Substitutions in a nanobody against a Flavobacteriaceae ankyrin repeat protein

The target was an ankyrin repeat domain-containing protein from Flavobacteriaceae, possibly a single domain of it: MDRRKFVEKSILFSCSVAVLSSCKATNSLTAEFVKNPLDIEITREFVYYAHSDLTMVKQLFNKFPHIINSTVDWGDGDFESALGAASHVGNEGIANYLIEQGARSDIFTMAMLGLTDNVINYLEKFPDTINCIGPHGYTLLHHSEIGVKSQDLSNYLINKGLKDKFIKTFKK

The starting nanobody, numbered sequentially along the chain, was: QVQLQESGGGLVQAGGSLRLSCAVSGITVSDNHMYWYRQAPGKQRELVAIIVYNGLTFYADSAKGRFTISRDNTKNTVYLQMDNLKPEDTAVYYCNALSQSDEYWGQGTQVTVSS

All structures and affinity changes here were computed predictions, with no measurements behind them.

The first step changed the binder's Phe58 to Leu and Tyr59 to Asn, both in CDR2. Phe58 lay against the target's Tyr48, His51, Trp74 and His136, while the Tyr59 backbone hydrogen-bonded to target Ser52. Predicted affinity held about level, so the starting design remained the parent, the best design so far and the basis for the next step. Leu58 kept only Tyr48 and His51, and the Asn59 backbone bonded to Tyr48 instead. The full reach of the phenyl ring appeared dispensable.

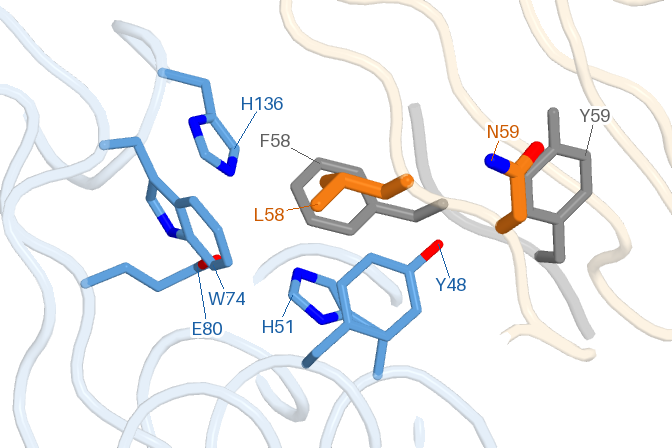
Phe58 to Leu and Tyr59 to Asn near target Tyr48, His51, Trp74 and His136, with old side chains gray, new ones orange and target residues blue. Dashes in these pictures mark polar contacts in a single prediction; the description keeps to bonds found in a majority of the models.

Step two changed Gln100 to Ser in CDR3. The glutamine touched and hydrogen-bonded to target Asp164, and its backbone paired with that of Lys165. There was little change in predicted affinity, and the parent stayed. Serine lost Asp164 but kept the backbone bond, which may have been the more useful interaction.

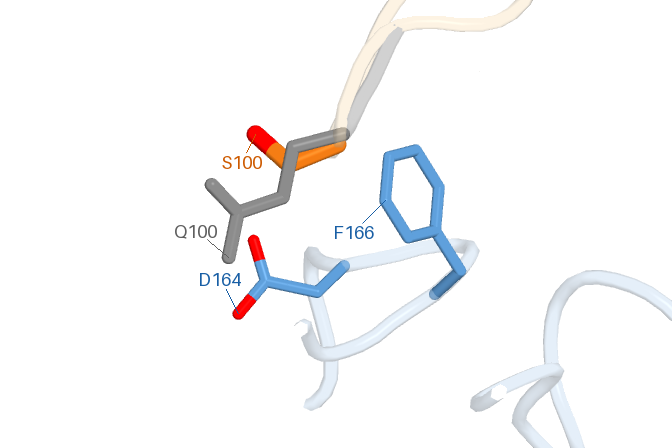
Gln100 to Ser, with target Asp164 and Phe166.

Next came Asn32 to Ser, at a CDR1 position that only grazed target Phe166. Predicted affinity was essentially unchanged, and the substitution was set aside. Serine grazed the same ring. Binder Gln100 gained a backbone bond to Phe166, while binder Ser30, Asp31 and Tyr53 lost hold of target Lys172, so the shifts may have cancelled.

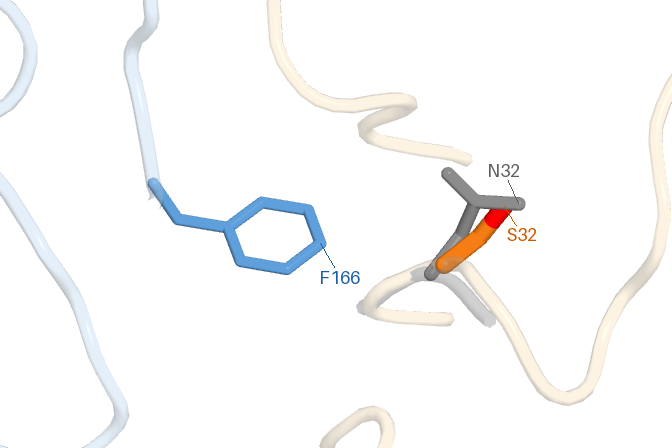
Asn32 to Ser beside target Phe166.

Step four tried Asn32 to Trp at the same lightly touching position. Predicted affinity fell, and the variant was dropped. It could not be placed reliably on the target, leaving no contacts to inspect. A site that accepted asparagine and serine may have lacked room for an indole.

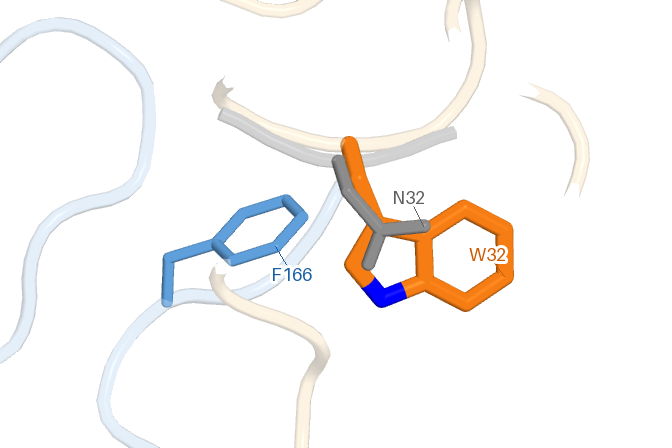
Asn32 to Trp beside target Phe166.

Step five combined Tyr53 to Lys with Leu56 to Val in CDR2. Tyr53 nestled among the target's Phe166, Lys168, Phe170 and Lys172 and hydrogen-bonded to the backbone of Thr169 and Phe170. Leu56 rested on target Trp74. The pair was discarded after a steep fall in predicted affinity, and no dependable binding pose emerged. Trading an aromatic ring for a positive charge among lysines was a plausible cause, but the shorter residue at 56 could also have contributed.

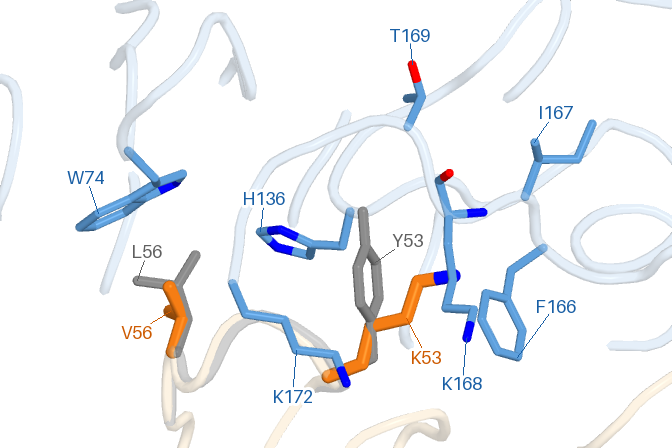
Tyr53 to Lys and Leu56 to Val, laid onto the parent's pose, with target Trp74, Phe166, Lys168 and Lys172.

In step six, Tyr53 to Ser was paired with Leu98 to Phe. Tyr53 had the contacts just described, and Leu98, in CDR3, sat against target Tyr138, Lys165 and Phe166. Predicted affinity fell sharply, so the parent was kept. The binding mode was again uncertain. Serine offered a hydroxyl without tyrosine's ring or reach, and phenylalanine may have crowded its neighbors, but their effects could not be separated.

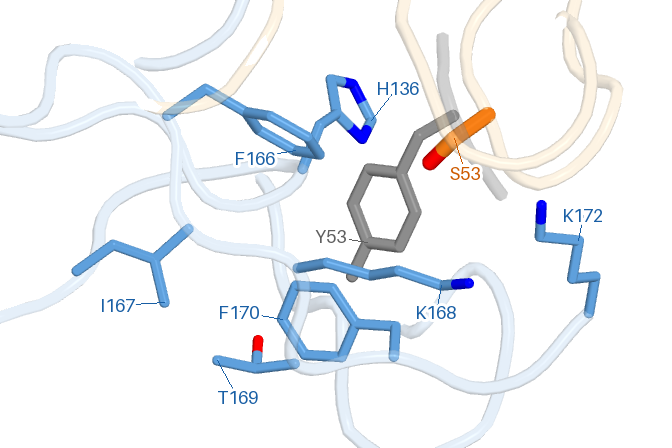
Tyr53 to Ser, with target residues including Phe166, Lys168, Phe170 and Lys172.

Step seven changed Ser101 to Gln in CDR3, where serine made only glancing contact with target Lys163 and Lys165. Predicted affinity rose, and this variant became the parent. Gln101 lay along Lys163 and Asp164 and hydrogen-bonded to Asp164. Binder Gln100 also gained a bond to the Phe166 backbone, although framework Asp61 lost its bond to target Ser52. The longer amide side chain probably bridged a gap that serine could not.

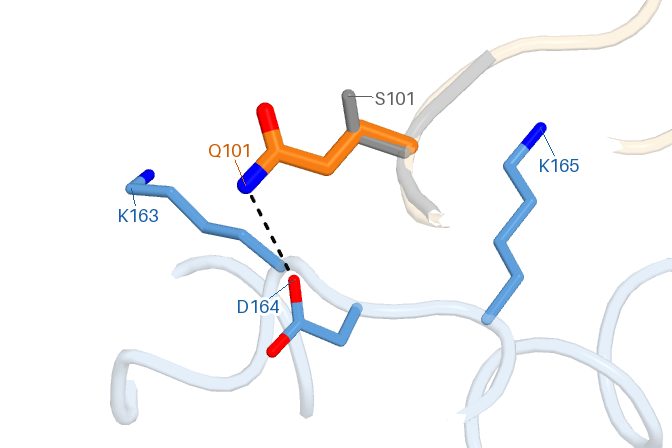
Ser101 to Gln, with target Lys163, Asp164 and Lys165.

Step eight was Asp31 to Asn, at a CDR1 residue that formed salt bridges with target Lys168 and Lys172. Predicted affinity hardly moved, and Asp31 was retained. Asparagine hydrogen-bonded to Lys172, while binder Tyr53 slipped off that lysine. A neutral acceptor was apparently enough, perhaps because exposed salt bridges gain little in water.

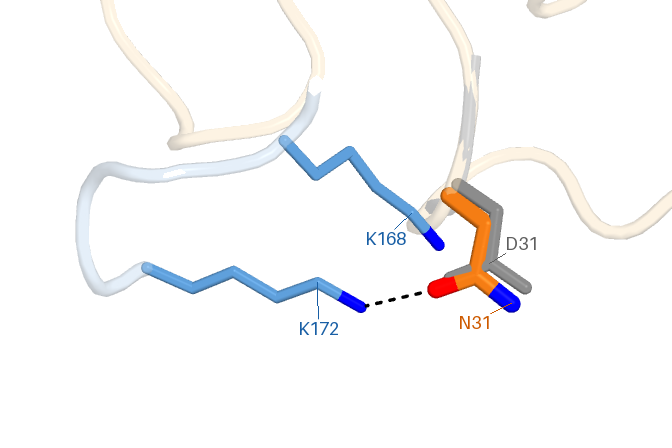
Asp31 to Asn, with target Lys168 and Lys172.

Phe58 to Val followed, at the ring that spanned target Tyr48, His51, Trp74 and His136. The modelled affinity stayed about the same, and so did the parent. Valine reached only His51. The contacts did not explain why so much packing could go unmissed, but the result agreed with the earlier leucine variant.

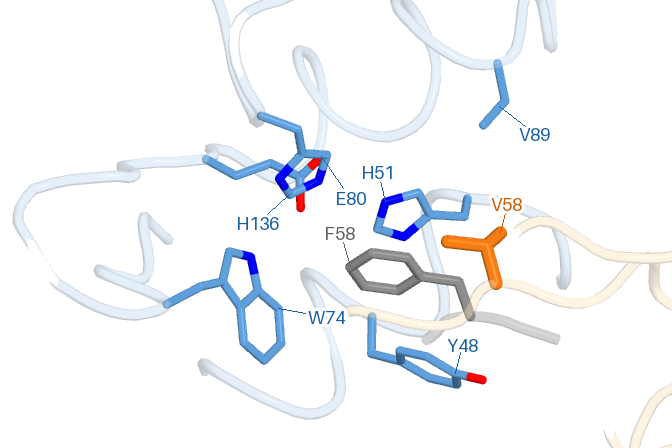
Phe58 to Val, with target Tyr48, His51, Trp74, Val89 and His136.

Step ten joined Asp31 to Val with Val52 to Ala. Asp31 paired with target Lys168 and Lys172, and Val52, in CDR2, leaned on target His136. A large fall in predicted affinity ruled the variant out. Val31 merely brushed Phe166 and Lys168, and Ala52 had no lasting contact. Binder Ser30 and Tyr53 lost Lys172, and Gln101 lost Lys163. Unlike asparagine, valine could not hydrogen-bond to a lysine through its side chain, and alanine was probably too short for His136. Either or both could have been responsible.

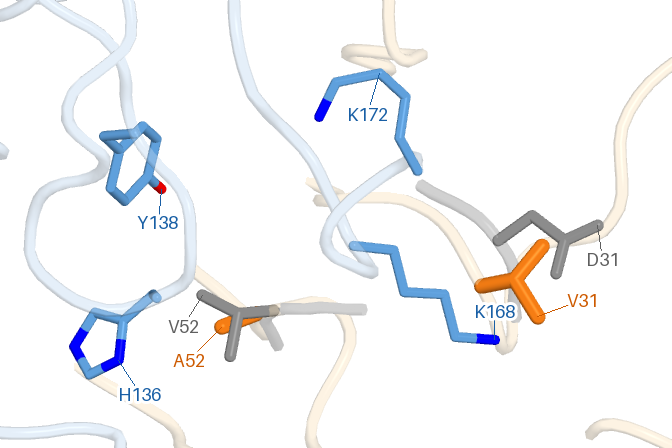
Asp31 to Val and Val52 to Ala, with target His136, Tyr138, Lys168 and Lys172.

Step eleven changed Asn54 to Thr, at a CDR2 residue hydrogen-bonded to target Asp78. This raised predicted affinity, and Thr54 joined Gln101 in the parent. Threonine gave up the Asp78 bond and settled against target Phe170. Its methyl group suited an aromatic face, and covering that face was probably worth more than a polar bond competing with water.

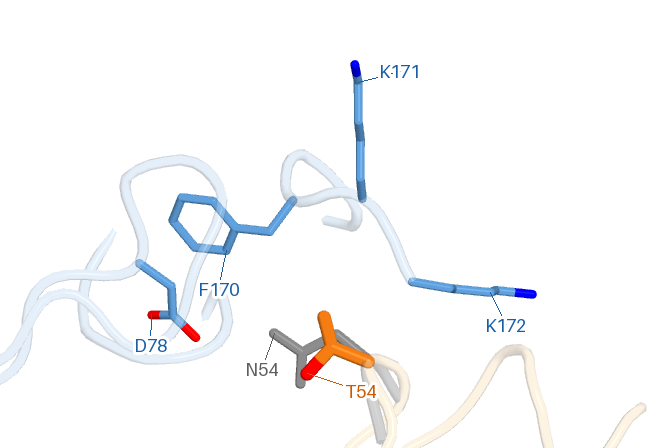
Asn54 to Thr, with target Asp78, Phe170, Lys171 and Lys172.

Step twelve tested Leu56 to Ala, at the residue resting on target Trp74. Predicted affinity fell, and leucine stayed. Alanine made no consistent contact, and binder Asp31 also lost its packing against Lys168. The indole seemed to need a hydrophobic partner long enough to reach it.

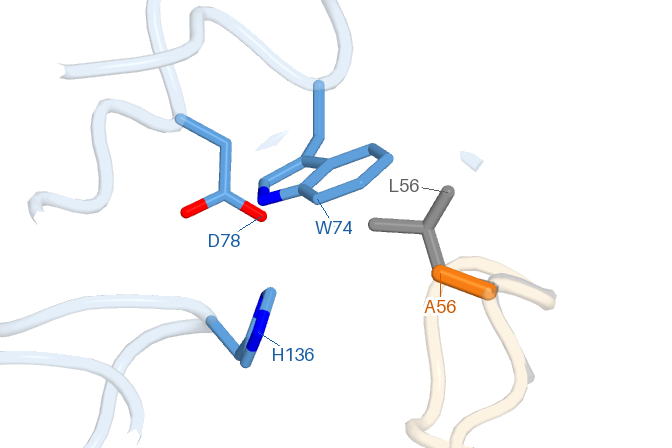
Leu56 to Ala, with target Trp74, Asp78 and His136.

Val52 to Pro and Tyr53 to Ile came together in step thirteen. Val52 touched target His136, and Tyr53 engaged the stretch from Phe166 to Lys172. Predicted affinity dropped a long way, and neither was kept. The variant had no trustworthy pose. Isoleucine lacked the ring and hydroxyl, and proline could have distorted CDR2. Every Tyr53 replacement had fared badly, though always alongside another substitution.

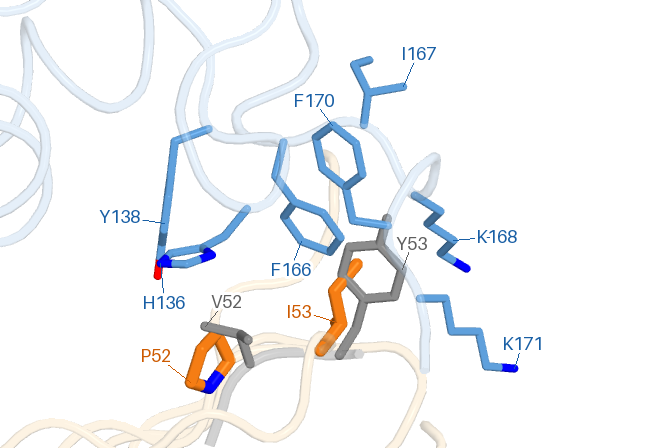
Val52 to Pro and Tyr53 to Ile, with target His136, Tyr138, Phe166, Lys168 and Phe170.

Step fourteen combined Asn32 to Ser with Tyr59 to His. Asn32 skimmed target Phe166, and Tyr59 had bonded through its backbone to target Ser52 in the starting design. The combination raised predicted affinity, and both substitutions entered the parent. Ser32 still only skimmed Phe166, whereas His59 hydrogen-bonded to target Tyr48 through both backbone and side chain. Framework Lys64 gained a bond to target Tyr49, and binder Gln100 came against Lys168. Ser32 alone had been neutral on an earlier parent, and Asn59 had made only the backbone bond, so the imidazole was the likelier contributor. His59 was never tested alone, however.

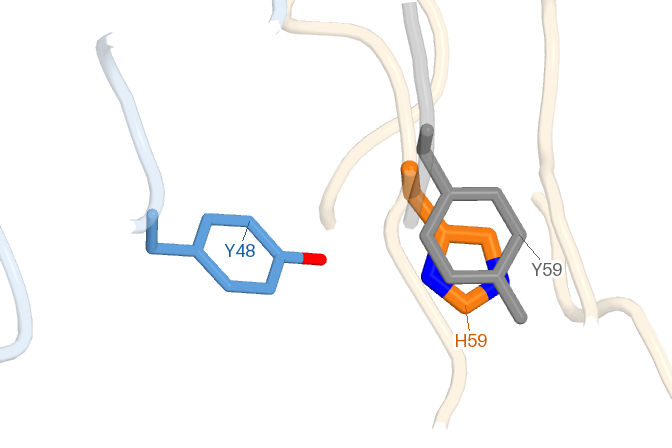
Tyr59 to His beside target Tyr48.

Step fifteen changed Ser99 to Glu, at a CDR3 position in marginal contact with target Phe166. Predicted affinity showed no real change, and the parent stood. Glutamate was just as marginal and formed no salt bridge, suggesting that an acid gained nothing from the lysine-rich stretch without reaching a lysine.

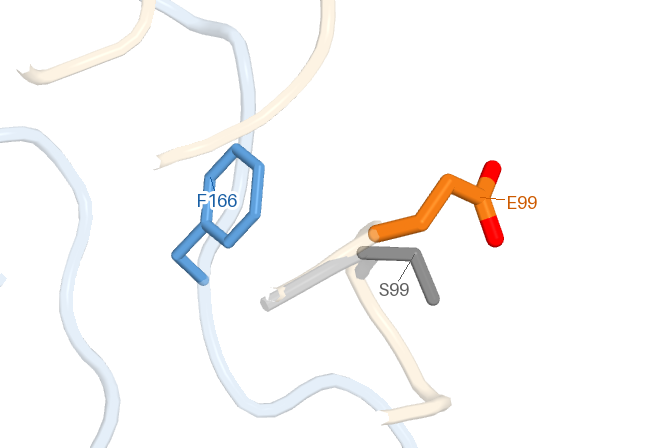
Ser99 to Glu beside target Phe166.

Step sixteen paired Gln100 to Ser with Glu103 to Asp in CDR3. By then Gln100 bonded to the backbone of target Lys165 and Phe166 and lay against Phe166 and Lys168, while Glu103 had no regular partner. With predicted affinity roughly level, the pair was not adopted. Ser100 kept only the backbone pairing with Lys165, which Asp103 just brushed. As before, the main chain at 100 seemed to matter more than the side chain.

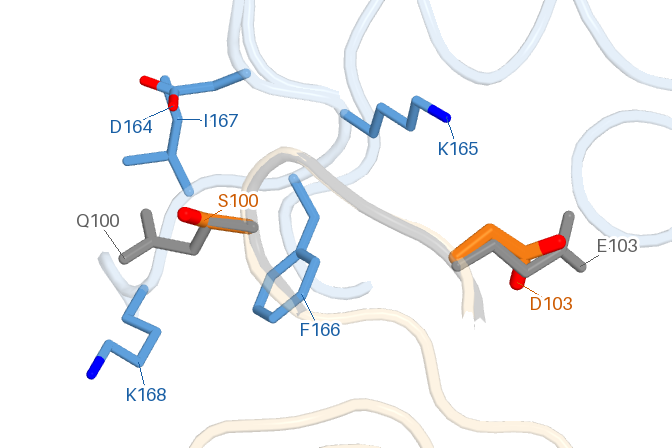
Gln100 to Ser and Glu103 to Asp, with target Asp164 through Lys168.

Step seventeen was Asp31 to Arg. The aspartate lay against target Lys168 and formed salt bridges with it and Lys172. Predicted affinity fell, and the parent kept its aspartate. Arg31 still touched Lys168 and bonded to it through the backbone, and binder Gln100 gained a bond to that lysine too. But the salt bridges were gone, and binder Tyr53 lost Phe170 and Lys172. Since neutral asparagine had been tolerated, the likely trouble was a bulky positive group among lysines.

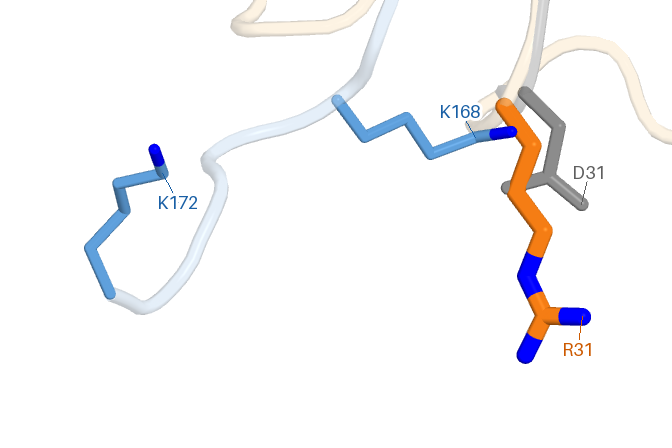
Asp31 to Arg, with target Lys168 and Lys172.

Step eighteen changed Val52 to Ile, at the residue against target His136. Predicted affinity remained much the same, and valine was retained. Isoleucine kept the His136 contact, and binder Thr54 picked up target Lys172. The site apparently had room for the extra carbon but little use for it.

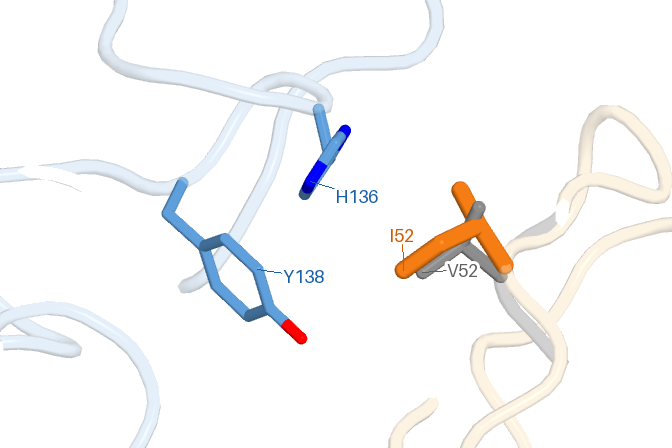
Val52 to Ile, with target His136 and Tyr138.

The best design was therefore the one from step fourteen, carrying Asn32 to Ser, Asn54 to Thr, Tyr59 to His and Ser101 to Gln. Its predicted affinity was far above that of the start, and its interface was modelled with confidence.

Its sequence was: QVQLQESGGGLVQAGGSLRLSCAVSGITVSDSHMYWYRQAPGKQRELVAIIVYTGLTFHADSAKGRFTISRDNTKNTVYLQMDNLKPEDTAVYYCNALSQQDEYWGQGTQVTVSS

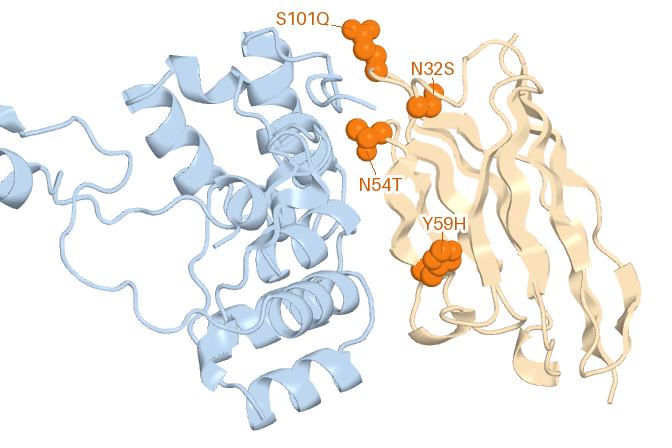
The final complex, with the target pale blue, the binder pale orange and the side chains that differ from the start as orange spheres.

Overall, the predictions favored a binder that gripped the target's C-terminal stretch, from Lys163 to Lys172. That meant tyrosine at binder position 53 among Phe166, Lys168 and Phe170, threonine at 54 against Phe170, and glutamine at 101 reaching Asp164. Aspartate or asparagine at 31 suited the target's lysines, and position 100 seemed to contribute mainly through its backbone.

Elsewhere, they favored leucine at binder position 56 on Trp74, valine or isoleucine at 52 on His136, and probably histidine at 59 bonding to Tyr48. Binder His33 and Tyr35 held the target's His136 and Tyr138 region but were never varied, and Leu98 was never changed alone. Positions 58, 99 and 103 tolerated the replacements tried. The predictions argued against a positive charge at 31, a bulky residue at 32 and alanine at 56. On the evidence of paired substitutions only, they also argued against replacing Tyr53, putting valine at 31, or putting alanine or proline at 52.